Mutating a nanobody against an acyl carrier protein

A tryptophan on one of the target's helices was the landmark of this site, a broad aromatic ring in a neighbourhood of aliphatic and acidic side chains. The target was an acyl carrier protein from Micromonospora wenchangensis, and the binder was a nanobody. Every structure and every change in binding here came from computation, not experiment.

Target sequence: MRDDDGHLGGHHGARAPSRAADRRGRPMTPAEIAALMREVTEVDEIGVDDDFFHAGGKSWDALSLLVILAERSDVKLSLLDVFHTRTPSRLADLIAHRSVTER

Starting nanobody: QVQLVESGGGSVQAGGSLRLSCAASGVTLRNSQIGWFRQAPGKQREFVAAILPNTDSTYYADSVKGRFTITRDNAKNTMYLQMDSLKPEDTAVYYCNARLPLRGGGFEDYWGQGTQVTVSS

Modelled complex:
């Protein structure tokens, strides 16, 4: 099982609500995207170069991933983007590229 | 309590149309990932169509694109699947799904009981 217990030290990132909620997130790393993919699929072993669908991800899991990513990035993504990139690394690259070209 | 209730299934001849409804309670569909799935006898359940929360972005399986239309009526908290140009291979039990985010991370899936669609040649 990747990340044996799924925890990294008991931190709770409570956001300060008095600063207007900024839904634009920080850049997503391949490791963060892999962790999201593991969470939405409940598959323990998805590394940064693993194919989301070969690892057991289904289309409805890919849609859940899109929902999370839309809240964390300024970039508009579609299901086709997940189908075309397949892996956390390539999806992270796509997000980074679109962040530069759309601004 | 989340509850999803499908209706509108039935039997039609090939080329016909049906409209499925999924009425929801205990969840606001506008804020949820919602969709339709189907399962034919002896096969795995497959994705049919979805709408993402807070947008009108829709997604379809290749096998139904151009023939099926998913919509959401936020006032009635109901989603629909308009199925046109039906084919015998569309015969299946159709399920609606709502996927809700959990506070601690992850998601919870809710499914209706299903409604049968039968398309005869």
């Amino acid at each position: 099982m990747r990340d044996d217990d799924g925890h990294l030290g008991g931190h709770h990132g409570a956001r300060a609500p008095s600063r207007a909620a900024d839904r634009r997130g920080r850049p997503m790393t391949p490791a963060e995207i892999a962790a999201l993919m593991r969470e939405v699929t409940e598959v323990d072993e998805i590394g940064v170069d693993d194919d989301f669908f070969h690892a057991g991800g289904k289309s409805w899991d890919a849609l859940s991933l899109l929902v999370i990513l839309a809240e964390r990035s300024d970039v508009k993504l579609s299901l086709l983007d997940v189908f075309h990139t397949r892996t956390p690394s390539r999806l992270a690259d796509l997000i980074a590229h679109r962040s530069v070209t759309e601004r | 309590q989340v509850q999803l209730v499908e209706s509108g299934g039935g039997s039609v001849q090939a080329g016909g149309s049906l409209r499925l409804s999924c009425a929801a309670s205990g969840v606001t569909l506008r804020n949820s990932q919602i969709g339709w799935f189907r399962q034919a006898p002896g096969k795995q359940r497959e994705f049919v169509a979805a709408i993402l929360p807070n947008t009108d972005s829709t997604y379809y399986a290749d096998s139904v694109k151009g023939r099926f239309t998913i919509t959401r009526d936020n006032a009635k908290n109901t989603m629909y699947l308009q199925m046109d140009s039906l084919k015998p291979e569309d015969t299946a039990v159709y399920y609606c799904n709502a996927r809700l985010p959990l506070r601690g991370g992850g998601f919870e899936d809710y499914w209706g009981q299903g409604t049968q669609v039968t398309v005869s040649s």

Positions are numbered straight along each chain, not by an antibody scheme. At the start, the binder's F37 and R99 lay against the target's tryptophan, W60. Binder Q33 hydrogen-bonded to the target's W60 and S64, while binder F47, L52, P53 and Y59 together covered the target's L63, V67 and L79.

1. Changing R to S at position 99, in CDR3, was predicted to be very harmful. The arginine had rested on the target's W60, formed a salt bridge with D61 and hydrogen-bonded to S64. Serine is probably too short for those jobs, and this variant could not be placed reliably on the target.

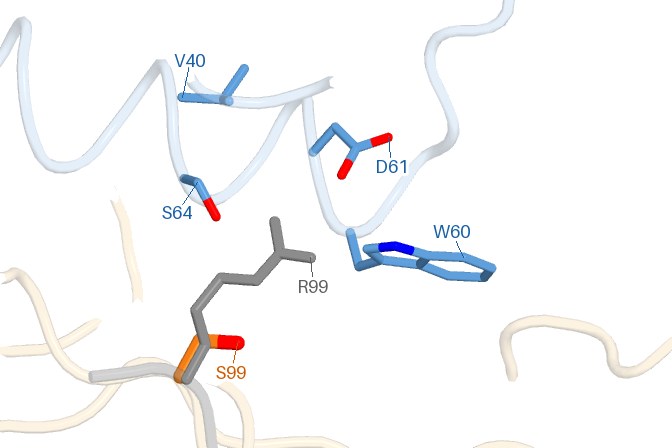
R to S at position 99 near target V40, W60, D61 and S64, with the old side chain gray, the new one orange and the target's residues blue. Throughout, dashed lines are the polar contacts of just the one model drawn; the description keeps to bonds found in a majority of the models.

2. With G to D at position 106 and F to Y at position 107, both in CDR3, predicted binding was weaker. The glycine had grazed the target's E39, and the phenylalanine had lain against V40, S64 and I68. No dependable complex emerged. An added acid near E39 may have been repelled, but neither mutation was tested alone.

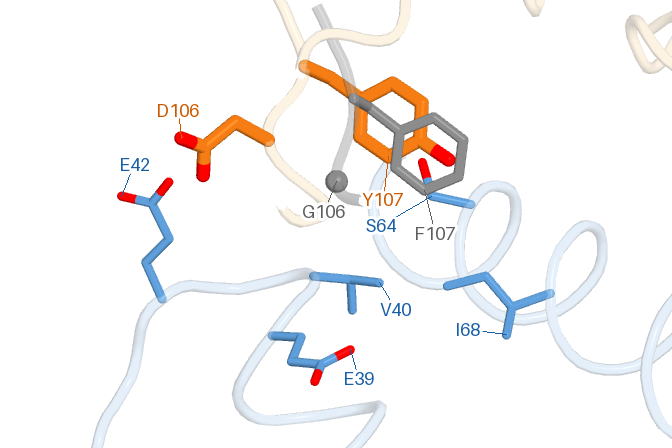
G to D at position 106 and F to Y at position 107, near target E39, V40, E42, S64 and I68.

3. G to R at position 106 and F to R at position 107 were together expected to help. The binder shifted, and its R106 brushed the target's E42. Binder R107 gave up the phenylalanine's contacts to hydrogen-bond to the target's V40 backbone, lie along E42 and form a salt bridge with D61. Positive charge plausibly suited this acidic patch. The pair was carried forward in the best design so far.

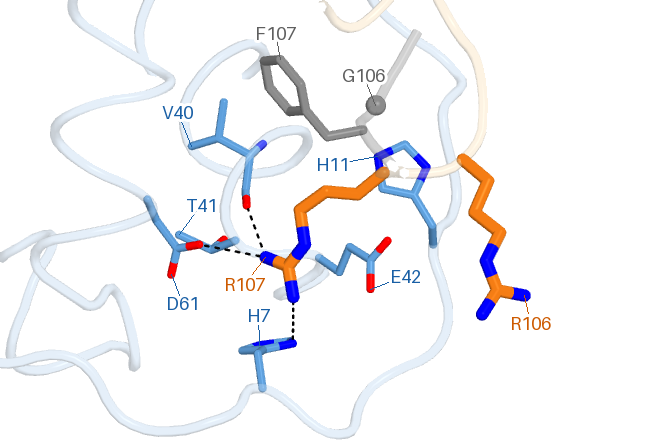
G to R at position 106 and F to R at position 107, near target V40, T41, E42 and D61.

4. Three CDR3 mutations, R to H at position 106, R to L at position 107 and D to Y at position 109, left predicted binding greatly reduced. The variant had no trustworthy placement. Leucine could not reproduce the arginine's bonds to the target's V40 and D61, though the changes beside E42 and W60 may also have mattered.

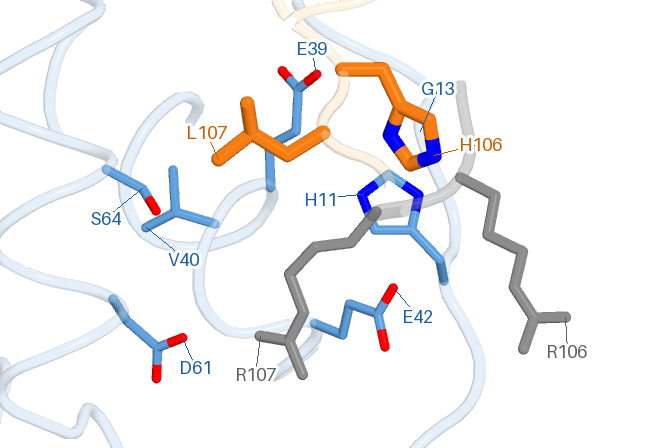
R to H at position 106 and R to L at position 107, near target E39, V40, E42 and D61.

5. A variant with R to L at position 99 and G to S at position 104 was expected to be a much weaker binder. Its position on the target was uncertain. The CDR3 glycine had made no lasting contact, so suspicion fell on losing the arginine, whose bonds to the target's D61 and S64 leucine cannot make.

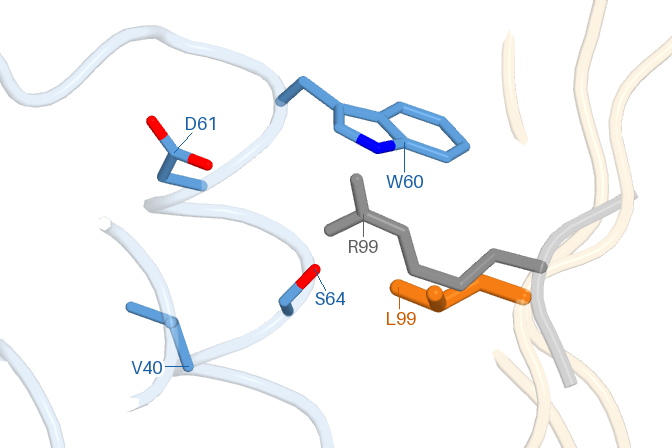
R to L at position 99, near target V40, W60, D61 and S64.

6. L to D at position 102, in CDR3, was expected to hurt. The leucine had sat against the target's V40, whereas the aspartate found no steady partner and the binder moved. A small charged group was probably a poor substitute beside a hydrophobic side chain.

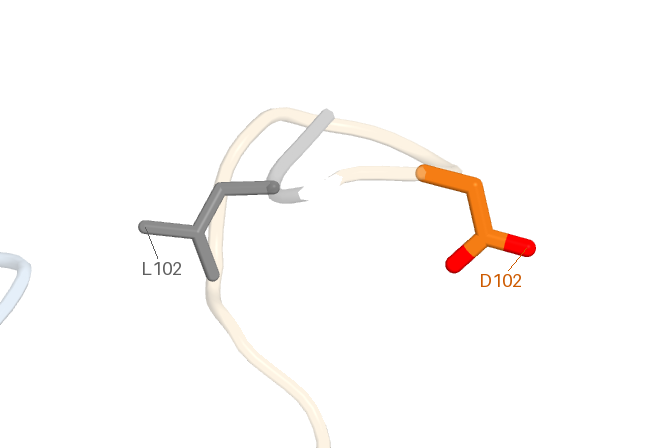
L to D at position 102, with no target residue near enough to be drawn.

7. For L to G at position 102, predicted binding was reduced. Glycine only skimmed the target's E39 and lost the contact with V40. Since no charge had been added, losing the leucine itself seemed costly.

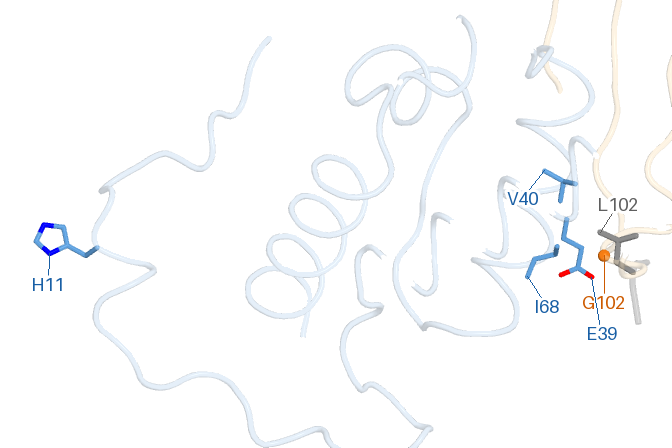
L to G at position 102, near target E39, V40 and I68.

8. The mutation L to R at position 102 was predicted to be harmful. The binder shifted, and the arginine lay along the target's E39 and formed a salt bridge with it. That ion pair apparently did not repay the lost hydrophobic contact with V40.

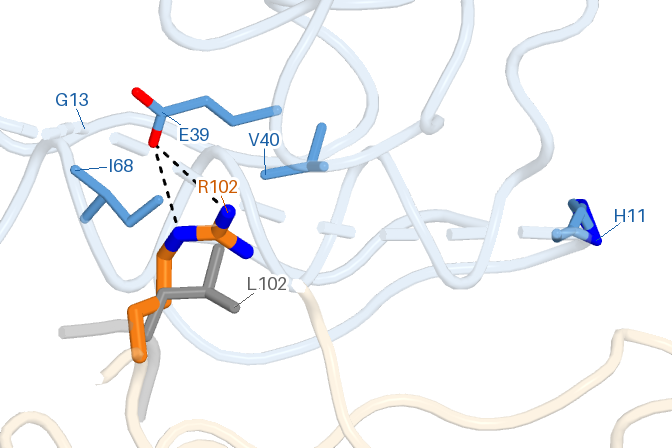
L to R at position 102, near target E39, V40 and I68.

9. Combining G to W at position 35, P to L at position 53 and N to F at position 97, one in each CDR, made predicted binding far weaker. The glycine had been just within reach of the target's W60, the asparagine had touched and hydrogen-bonded to it, and the proline had met V67. No reliable arrangement was found. Crowding around W60 was a plausible but unproven cause.

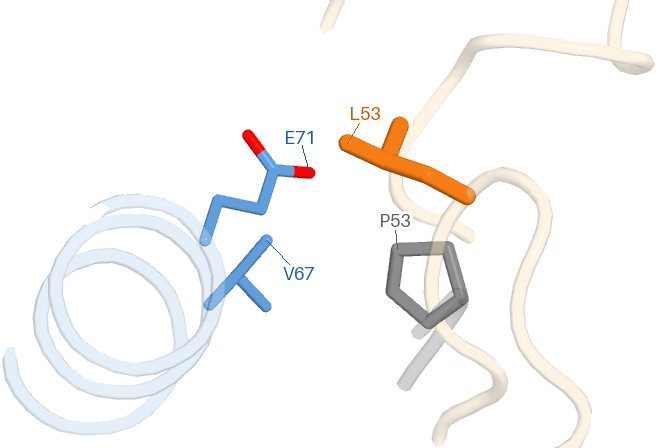
P to L at position 53, near target V67 and E71.

10. L to A at position 102 gave what was expected to be a weaker binder. The binder moved, and alanine made only a glancing contact with the target's E39. Every replacement here had lost V40, suggesting that this loop conformation needed a hydrophobic side chain of leucine's reach.

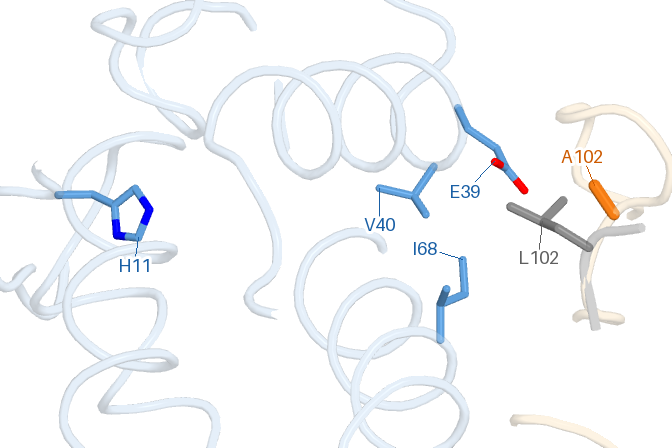
L to A at position 102, near target E39, V40 and I68.

11. G to L at position 35, in CDR1, was expected to hurt badly. Like the glycine, the leucine scarcely met the target's W60, but the binder shifted. Its L102 gained the target's I68, while its Q33 and A50 stopped lying against W60 and its L52 left V67. The glycine had probably left room for the tryptophan to settle among these neighbours.

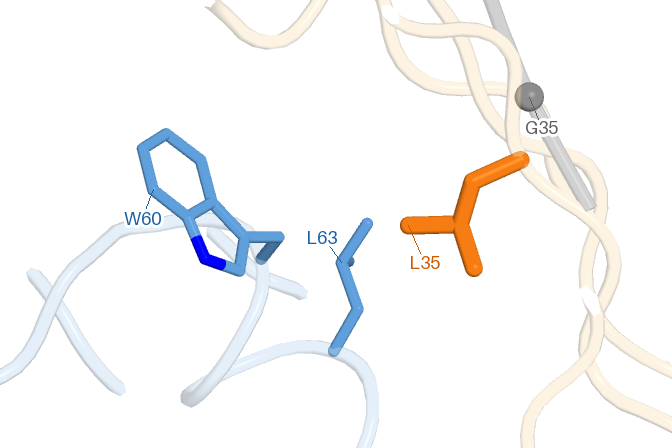
G to L at position 35, near target W60 and L63.

12. With Q to T at position 33, P to I at position 53 and R to E at position 107, predicted binding was sharply reduced. No credible complex formed in the model. CDR1's glutamine had hydrogen-bonded to the target's W60 and S64, the proline had touched V67, and the arginine had paired with D61. Glutamate may have been repelled there, but the effects could not be separated.

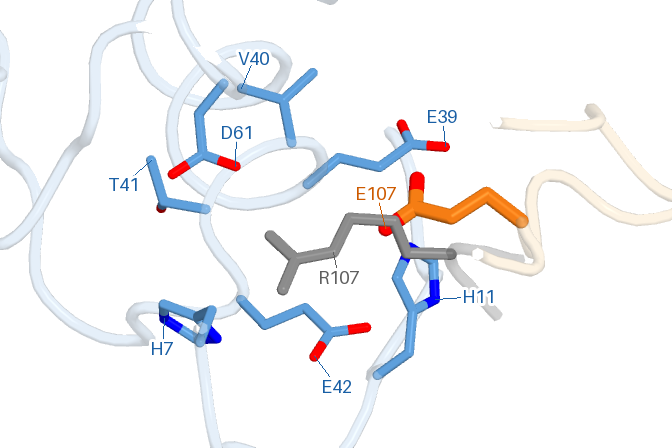
R to E at position 107, near target E39, V40, E42 and D61.

13. R to L at position 99, R to K at position 106 and R to Y at position 107 were jointly predicted to be highly harmful. The binding geometry was left unresolved. Lysine preserved the charge near the target's E42, but both arginines that had paired with D61 were gone, a likely source of trouble.

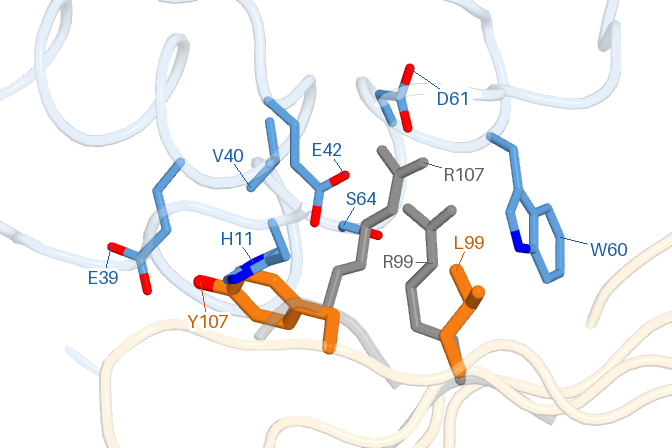
R to L at position 99 and R to Y at position 107, near target V40, E42, W60, D61 and S64.

14. After D to F at position 109, predicted binding was much weaker. The aspartate had only brushed the target's W60, and the variant could not be positioned with confidence. So light a contact did not explain the loss; the ring may have crowded W60 or disturbed CDR3.

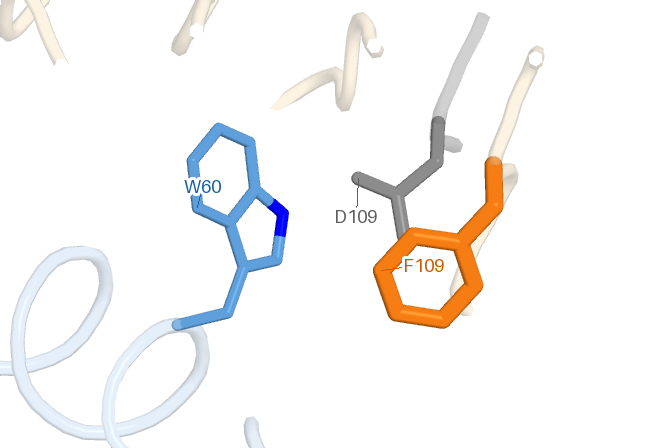
D to F at position 109, near target W60.

15. Q to F at position 33, L to N at position 52 and R to S at position 107 were expected to yield a far weaker binder. No convincing fit appeared. The variant gave up the glutamine's bonds to the target's W60 and S64, the CDR2 leucine's cover of L63 and V67, and the arginine's hold on V40 and D61. Any of these could have mattered.

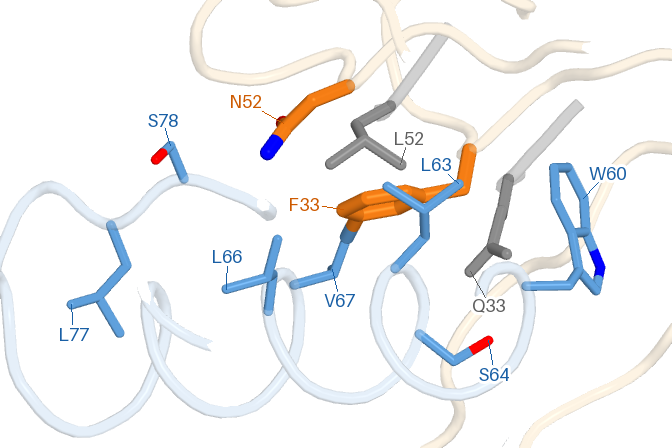
Q to F at position 33 and L to N at position 52, near target W60, L63, S64 and V67.

16. P to I at position 101, in CDR3, was predicted to be helpful. The proline had no lasting contact, whereas isoleucine settled against the target's S64, V67 and I68. As the binder shifted, its R107 pressed against the target's V40 and lost the salt bridge with D61. Covering the largely hydrophobic helix face probably outweighed that loss. This variant became the best design so far.

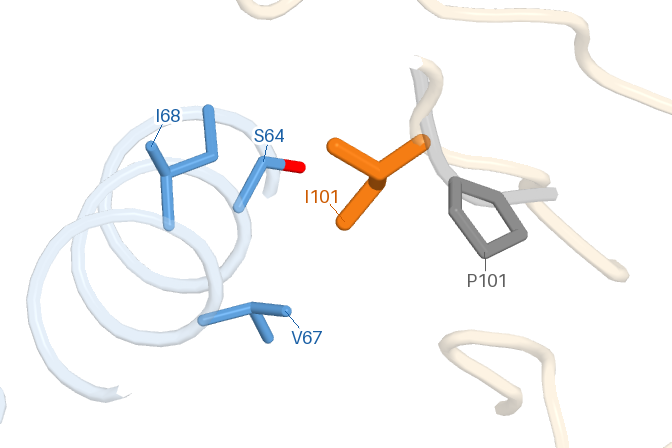
P to I at position 101, near target S64, V67 and I68.

17. With S to Y at position 32, G to S at position 104 and E to A at position 108, predicted binding was improved. CDR1's position 32 and CDR3's position 108 had no steady contact before or after. The serine grazed the target's L36 and E39, as the glycine had, but no longer R72. The gains lay elsewhere: binder F47 met target L63, binder N54 hydrogen-bonded to the V67 backbone, and the backbone of binder R103 bonded to R72. The effect was perhaps indirect, through loop shape, and all three mutations were kept.

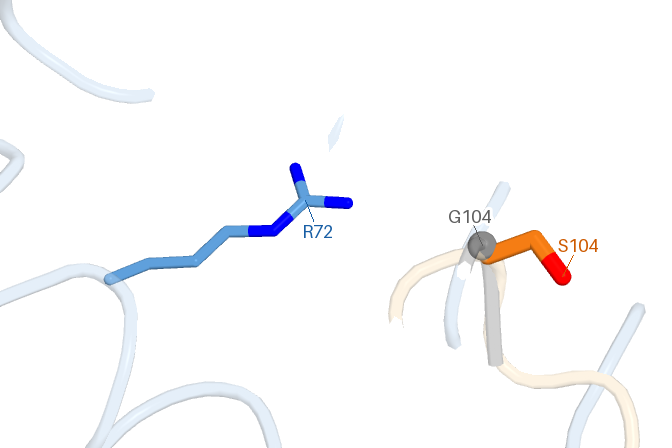
G to S at position 104, near target R72.

That variant was the best overall, with a confidently modelled interface and far stronger predicted binding than the start. It carried the new residues Y32, I101, S104, R106, R107 and A108.

Final nanobody: QVQLVESGGGSVQAGGSLRLSCAASGVTLRNYQIGWFRQAPGKQREFVAAILPNTDSTYYADSVKGRFTITRDNAKNTMYLQMDSLKPEDTAVYYCNARLILRSGRRADYWGQGTQVTVSS

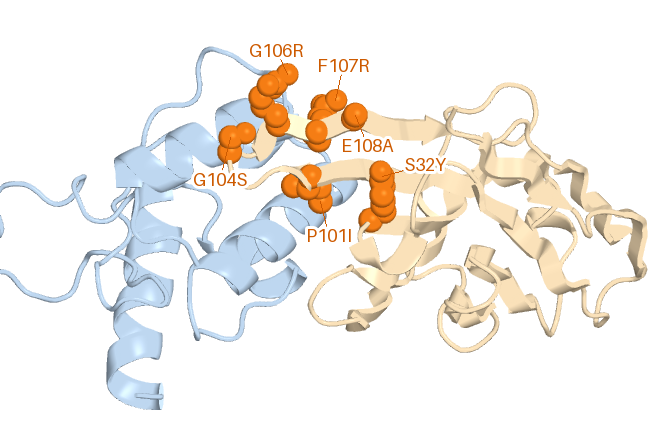
The final complex, with the target pale blue, the binder pale orange and side chains that differ from the start as orange spheres.

So what did this target want? The predictions favored a close-fitting pocket for its W60, lined by binder Q33, F37, F47, A50, N97 and R99, with D109 supplying a hydrogen bond. Binder R99 stood out, combining length with a charged tip that reached the target's D61 and S64. Binder Q33 added hydrogen bonds to the same helix.

Over the target's L63, V67, I68 and L79, the predictions favored hydrophobic cover from binder F47, L52, P53, Y59 and I101. Leucine was preferred at position 102 when tested, although it was not among the final contacts. Near the target's V40 and E42, they favored the arginine pair at 106 and 107, never tested singly, with R107 finally forming a salt bridge to E42.

They argued against replacing R99, adding bulk at binder positions 35 or 109 beside the tryptophan, and trading a hydrophobic contact for a salt bridge to the target's E39.